The target was a transcriptional regulator of the ArsR family from Bacillota, a group of proteins that typically bind DNA through a winged helix-turn-helix fold. The site was a pair of helices, the loop between them and a neighboring pair of strands.

Target sequence: MSLTRVFRALADETRRQILQLLQEGDLTAGEIAAHFELSWPTISHHLNVLKQAHLVQDYRKGQHIYYSLNTTVFQEVMSWVMALMAERERKKAGEAGRRGKEKQGGEGGCRRKIRARTMLSPGEA

The binder was a 115-residue nanobody, starting from: QLQLVESGGGLVQAGGSMRLSCAASRNSPFNLMGWHRQAPGKQRELVAKISDEGTYYADSVKGRFTISRDNTKNTVYLQMNSLKVEDTAVYYCAAFENSGPEIYWGQGTQVTVSS

Predicted starting complex, target first:
């Protein structure tokens, strides 16, 4: 999984709105497009970007093609965020009163430096 | 194969009215049908759409254009009133078919608004 591709896909407001729609249930491309005021080729482009980031998947059911959330990718992103925040908490505790959180390894919080706090990449199509 | 057949375009004076029609070649209702337009040198833009959940209009045409479907739901209409020169474009009928992710397009009909 490419975190960069996932975050780039999530940077766009329309793509986030599409994901919220799919949280309620699987939809066809036409059902998705009905909720937006954008040209339909633009909606199709957004769906392709989400699919290439593996945030959604399509499948055939009868004569319809449905899009669904790929919750595994969301779980992987959440796990990465939770790990980052746990490491920050350890560093803050160590700077204030030494590393009492670990199993008393006396670790000084010199694990891995977090360099850039690059928040969001600019949204792009 | 599904085909969309457009009619009703042409030349009209500013302030005038025109009605576009789009008939689908099959008797199946579509979940979403609508109109896009493309002016010279510009990208194709959504003008109006209609589905079971309602209608939508671009801000530039709201209050002047009305989209509707007939009783069979195989034909969609675009009533264009109070036409302006900036409404000049090729108008394309479009539909999503429930059996696939593809957008079906008509061949387009020229609407020219003269001052």
């Amino acid at each position: 999984m490419s975190l960069t591709r996932v975050f780039r896909a999530l940077a766009d407001e329309t793509r986030r709105q599409i994901l919220q729609l799919l949280q309620e249930g699987d939809l066809t491309a036409g059902e998705i497009a009905a909720h937006f005021e954008l040209s339909w080729p633009t909606i199709s482009h957004h769906l392709n970007v989400l699919k290439q980031a593996h945030l959604v998947q399509d499948y055939r059911k009868g004569q319809h093609i449905y899009y669904s959330l790929n919750t595994t990718v969301f779980q992987e992103v959440m796990s990465w965020v939770m790990a980052l925040m746990a490491e920050r908490e350890r560093k803050k505790a160590g700077e204030a009163g030494r590393r009492g959180k670990e199993k008393q390894g006396g670790e000084g919080g010199c694990r891995r430096k977090i360099r850039a706090r690059t928040m969001l990449s600019p949204g792009e199509a | 194969q599904l085909q969309l057949v457009e009619s009703g375009g042409g030349l009209v004076q500013a302030g005038g009215s025109m009605r576009l029609s789009c008939a689908a070649s099959r008797n199946s209702p579509f979940n979403l049908m609508g109109w896009h337009r493309q002016a010279p040198g510009k990208q194709r833009e959504l003008v109006a759409k209609i589905s079971d959940e309602g209608t939508y209009y671009a801000d530039s045409v709201k209050g002047r254009f009305t989209i509707s479907r007939d009783n069979t739901k195989n034909t969609v209409y675009l009533q264009m009133n109070s036409l302006k020169v900036e409404d000049t474009a090729v108008y394309y009928c479009a539909a999503f078919e429930n059996s696939g992710p593809e957008i079906y397009w008509g061949q387009g009909t020229q609407v020219t608004v003269s001052s």

All structures and binding effects here were computed, and none was tested at the bench. Residues were numbered sequentially along each chain, without an antibody numbering scheme. Each round compared a variant with the parent sequence, the best design up to that point.

### Round 1: F96S

Per the model, F96S probably lowered affinity. The binder's Phe96, in CDR3, had rested against the target's Ala29, Gly30, Ala33 and Trp40. Serine gave no reliable pose, plausibly because a small polar side chain could not cover this nonpolar patch.

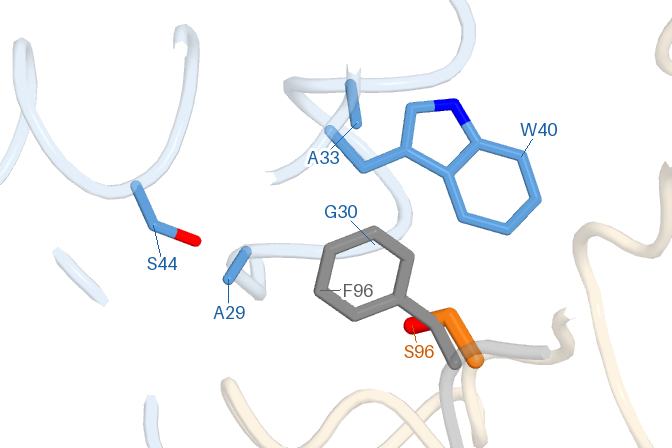
F96S overlaid on the parent's pose near target Ala29, Gly30, Ala33 and Trp40, with the old side chain gray, the new one orange and target residues blue. Only one of the repeated predictions is pictured each time, with dashes for its possible hydrogen bonds; only those that persist from model to model count as bonds in the text.

### Round 2: Y56I

Modeling Y56I suggested poorer binding. Tyr56, in CDR2, had lain against the target's Glu37, and the variant could not be placed with confidence. A shorter, purely nonpolar side chain was presumably a poor partner for a carboxylate.

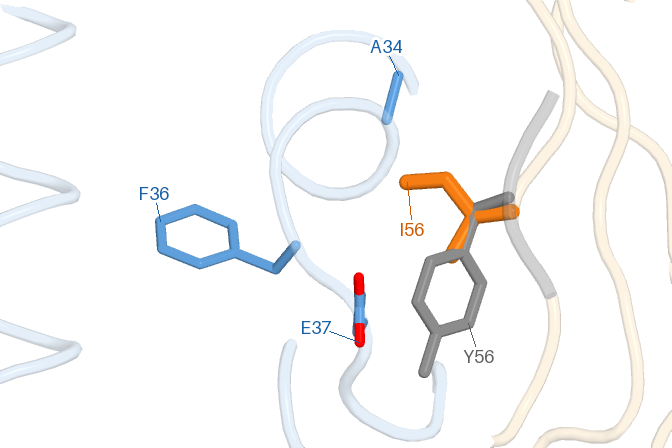
Y56I beside target Ala34, Phe36 and Glu37.

### Round 3: L32F

Predicted affinity after L32F stood below that of the parent sequence. Leu32, in CDR1, had fitted against the target's Ala33, Ala34 and Trp40. No convincing pose emerged with phenylalanine, whose rigid ring may have been too bulky for that space.

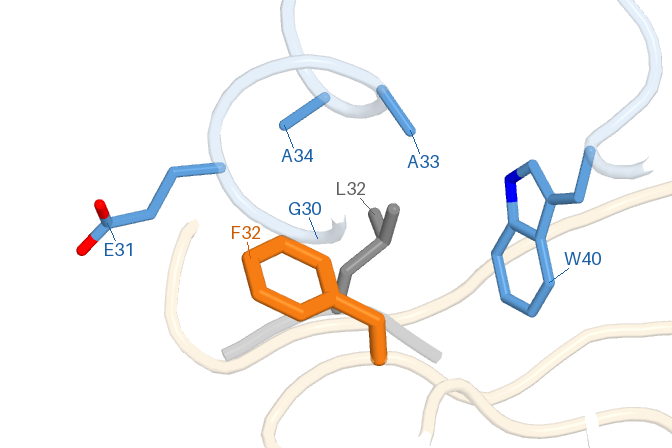
L32F beside target Ala33, Ala34 and Trp40.

### Round 4: Y56R

With Y56R swapped in, the nanobody ended up a stronger predicted binder. Arginine kept tyrosine's contact with the target's Glu37 and added a salt bridge, a charge pairing that likely explained the gain. Elsewhere, the binder's Asn98 gained a hydrogen bond to target His64, and its Ser99 a backbone hydrogen bond to target Gln63, while its Lys49 lost contact with target Trp40. The swap was carried forward.

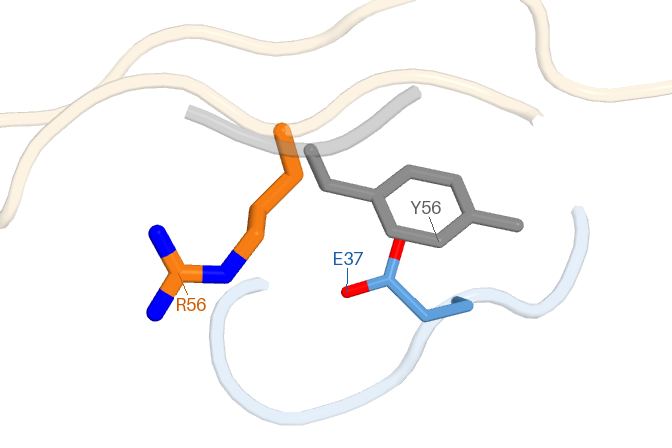
Y56R beside target Glu37.

### Round 5: N98Y

Relative to the parent sequence, N98Y strengthened the modeled association. Asn98, in CDR3, had touched the target's His64 and hydrogen-bonded to both that residue and the backbone of Ile65. Tyrosine kept only the packing against His64. An aromatic ring can pair well with histidine, but the contacts alone did not explain the gain. Tyr98 was retained.

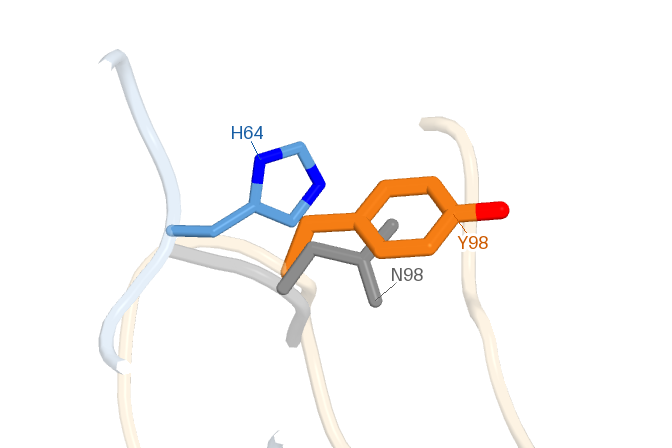
N98Y beside target His64.

### Round 6: P29D and E53L

Per the model, P29D with E53L probably boosted affinity. Position 29, in CDR1, made no lasting target contact before or after. In CDR2, Glu53 had made none either, whereas leucine settled against the target's Ala34 and His35. Binder Ser99 lost its backbone bond to target Gln63. The new packing may have helped, but the two swaps could not be credited separately. Both were kept.

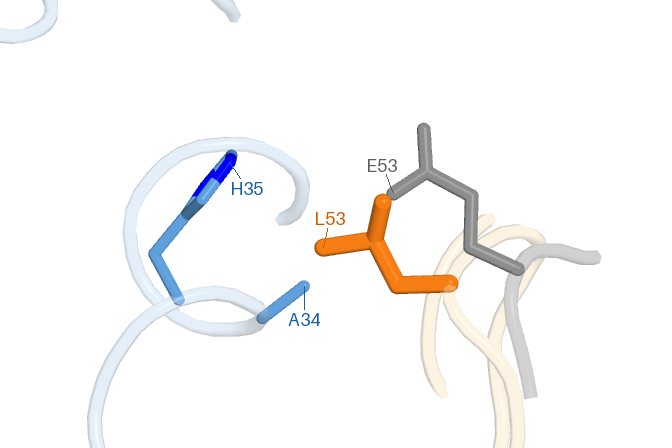
E53L beside target Ala34 and His35.

### Round 7: A94I and G100W

Modeling A94I with G100W suggested far poorer binding. In CDR3, Ala94 had sat against the target's Trp40, and Gly100 had only grazed its Ile65. The variant had no dependable pose. Crowding at Trp40 or lost loop flexibility could have been responsible, but neither swap was tried alone.

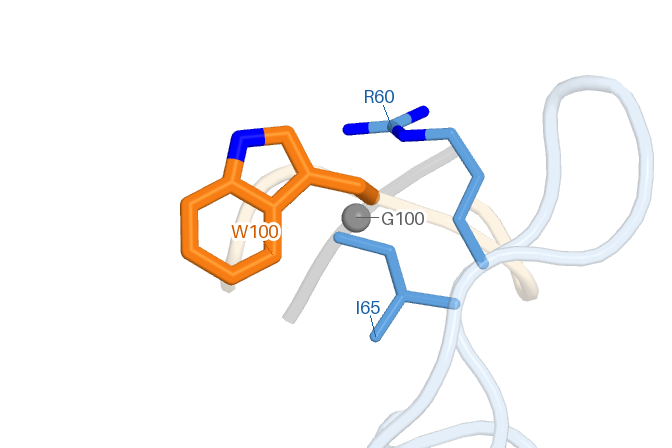
G100W overlaid on the parent's pose near target Arg60 and Ile65.

### Round 8: F96W

Computed affinity after F96W fell below that of the parent sequence. Tryptophan kept phenylalanine's contacts with the target's Ala29, Gly30, Ala33 and Trp40 and also reached Ile43. The added contact did not pay, perhaps because the larger ring fitted the patch less comfortably.

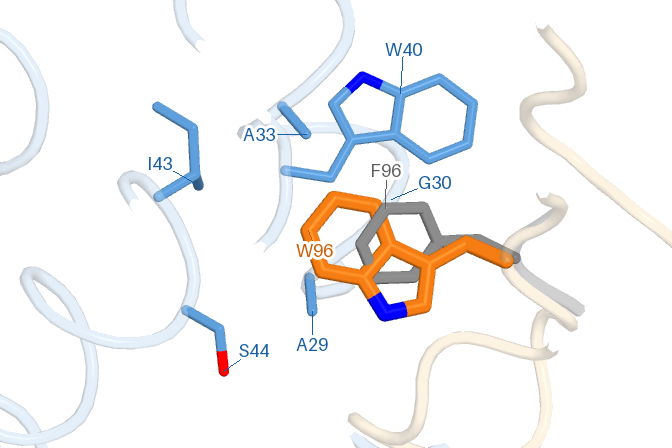
F96W beside target Ala29, Gly30, Ala33, Trp40 and Ile43.

### Round 9: N31S

Swapping in N31S gave a far stronger predicted binder. Asn31, in CDR1, had hydrogen-bonded to the target's Thr28, while serine nestled against its Gly30. The binder's Lys49 also gained a salt bridge to target Glu37, and its Tyr98 gained contacts with target Thr28 and Glu31. The smaller side chain may have let the whole interface seat more closely. Ser31 joined the parent sequence.

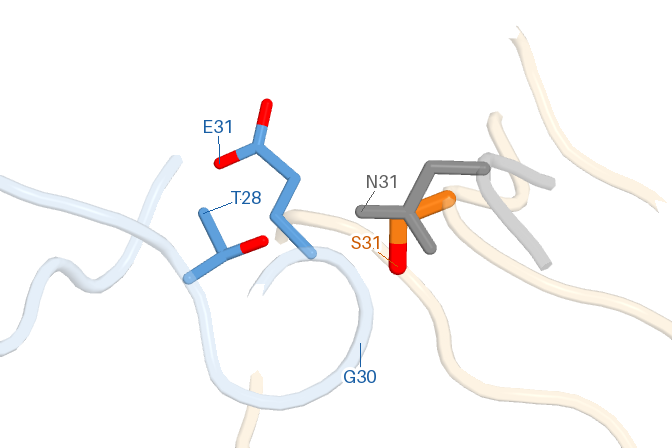
N31S beside target Thr28, Gly30 and Glu31.

### Round 10: L32I

Relative to the parent sequence, L32I left the modeled association about the same. Isoleucine kept leucine's contacts with the target's Gly30, Ala34 and Trp40 but lost Ala33. An aliphatic side chain of equal size apparently served about as well. Leu32 stayed.

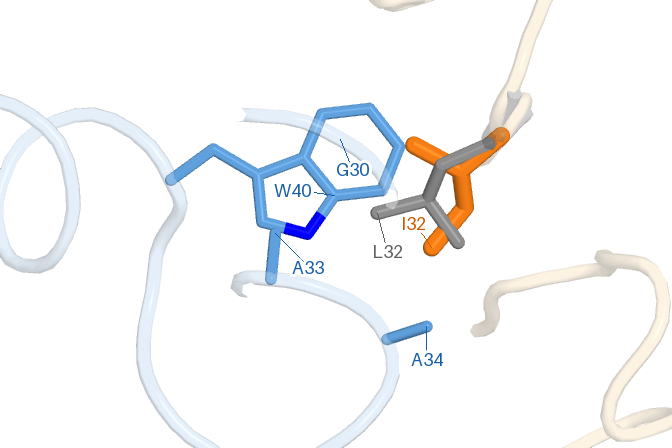
L32I beside target Gly30, Ala33, Ala34 and Trp40.

### Round 11: Y98N

Per the model, the reversal Y98N probably lowered affinity. Like tyrosine, asparagine touched the target's Thr28 and His64 and held the backbone bond to Ile65, but it lost Glu31. New hydrogen bonds, from Asn98 to target Thr28 and from binder Asp29 to target His64, apparently could not replace the ring's broad packing.

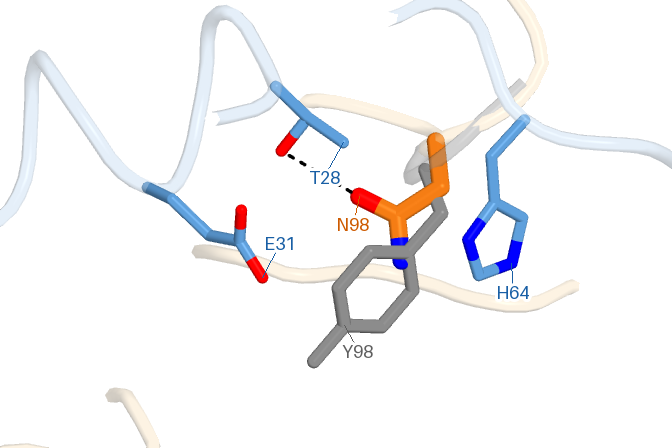
Y98N beside target Thr28, Glu31 and His64.

### Round 12: F96I and P101L

Modeling F96I with P101L suggested poorer binding. Ile96 still met the target's Ala29, Gly30 and Trp40 but no longer Ala33. Pro101, in CDR3, had only brushed target Ala29, Ser44 and Tyr67, whereas leucine leaned on Ile65 and Tyr67. Losing the phenyl ring was a plausible cause, though the pairing left this unresolved.

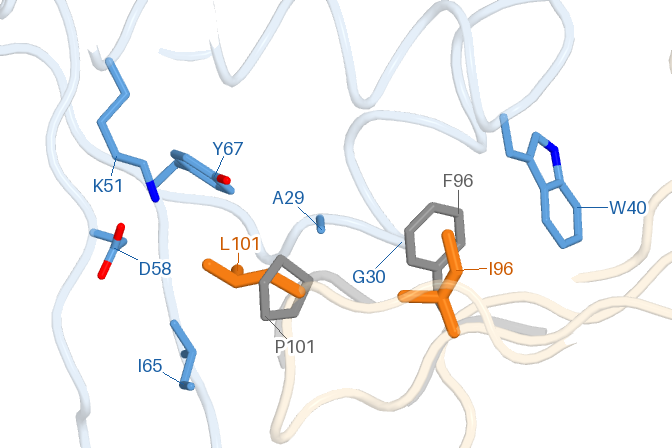
F96I and P101L beside target Ala29, Gly30, Trp40, Ile65 and Tyr67.

### Round 13: P101R

Predicted affinity after P101R stood below that of the parent sequence. In place of proline's glancing contacts, arginine lay against the target's Asp58, Ile65 and Tyr67 and formed a salt bridge with Asp58. It also came close to target Lys51. That repulsion, or the loss of proline's hold on the loop's shape, may have outweighed the new contacts.

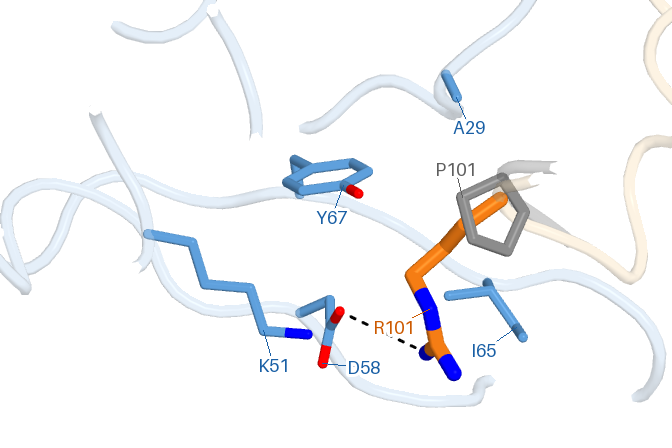
P101R beside target Lys51, Asp58, Ile65 and Tyr67.

### Round 14: Y98Q

With Y98Q swapped in, the nanobody ended up a weaker predicted binder. Glutamine hydrogen-bonded to the target's Thr28 and still touched His64, but gave up tyrosine's packing on Thr28 and Glu31 and the backbone bond to Ile65. Again, an amide seemed a poor substitute for the ring.

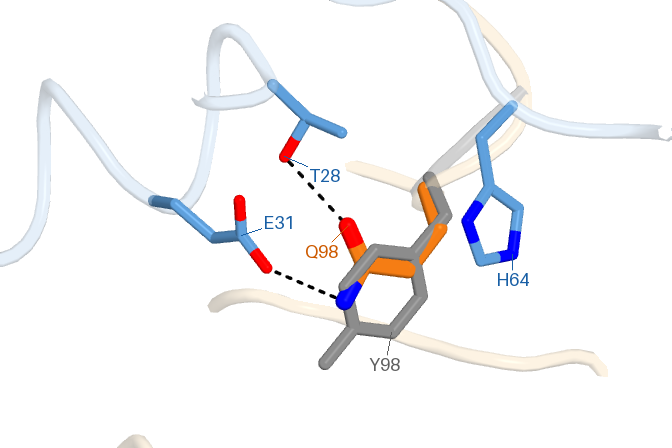
Y98Q beside target Thr28, Glu31 and His64.

### Round 15: L53G and Y98D

Relative to the parent sequence, L53G with Y98D greatly weakened the modeled association. Gly53 lost the target's Ala34 and His35. Asp98 kept target His64 and the Ile65 backbone bond but lost Thr28 and Glu31, whose negative charge may have repelled it. Binder Ser31 also left target Gly30, and binder Lys49 lost its salt bridge to target Glu37. This round alone could not apportion the damage.

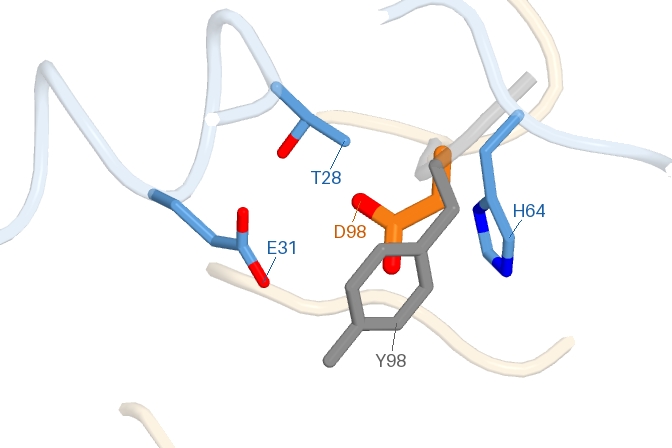
Y98D beside target Thr28, Glu31 and His64.

### Round 16: L53G

Per the model, L53G alone probably left affinity about unchanged. Glycine again gave up leucine's contacts with the target's Ala34 and His35, so these seemed to matter little. That pointed to Y98D as the main liability in round 15, and suggested that round 6 may have gained from removing Glu53 or adding Asp29. Leu53 stayed.

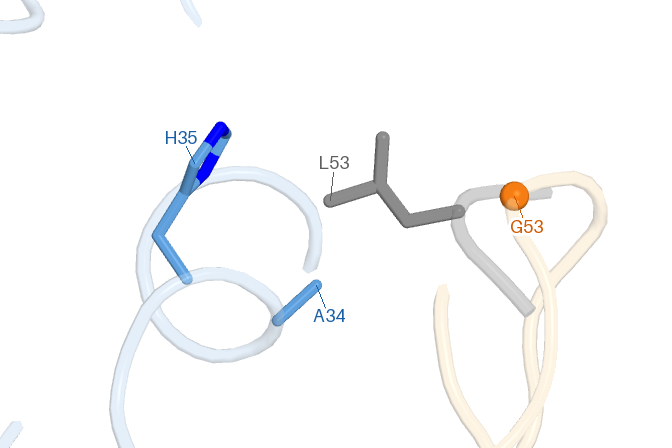
L53G beside target Ala34 and His35.

### The resulting design

The best design was the one from round 9, carrying P29D, N31S, E53L, Y56R and N98Y. It was predicted to bind far better than the start, with a confidently modeled interface.

Final sequence: QLQLVESGGGLVQAGGSMRLSCAASRNSDFSLMGWHRQAPGKQRELVAKISDLGTRYADSVKGRFTISRDNTKNTVYLQMNSLKVEDTAVYYCAAFEYSGPEIYWGQGTQVTVSS

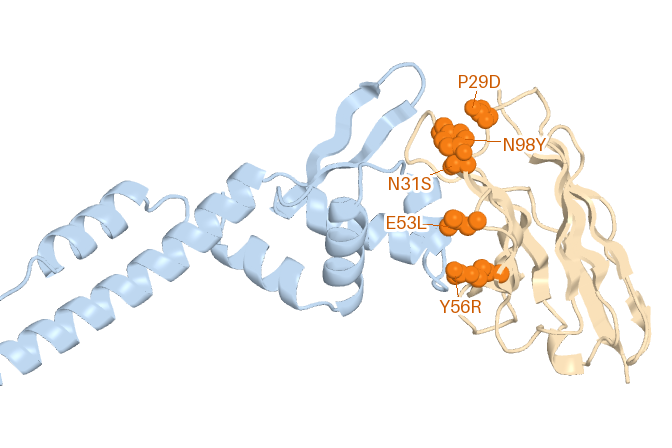
The final complex, with the target pale blue, the binder pale orange and side chains that differ from the start as orange spheres.

### What this target wanted

The predictions favored a closely fitted, largely nonpolar surface around the target's Trp40 and the adjacent helix. On the binder, that meant phenylalanine at 96 and leucine or isoleucine at 32, supported by His36, Leu46, Ala94 and Ile103, with Trp105 against target Pro41. They also favored positive charge at target Glu37, supplied by binder Arg56 and Lys49, the latter also hydrogen-bonding to the target backbone at Ala33, Ala34 and Phe36. A small serine at binder position 31 suited target Gly30, and tyrosine at 98 spanned target Thr28, Glu31 and His64. Binder position 53 accepted leucine or glycine.

In the binder, the predictions disfavored serine or tryptophan at 96, phenylalanine at 32, isoleucine at 56, arginine at 101, amides and probably aspartate at 98, and added bulk at 94 and 100 together. Fit and charge pairing appeared to matter more than simply adding contacts.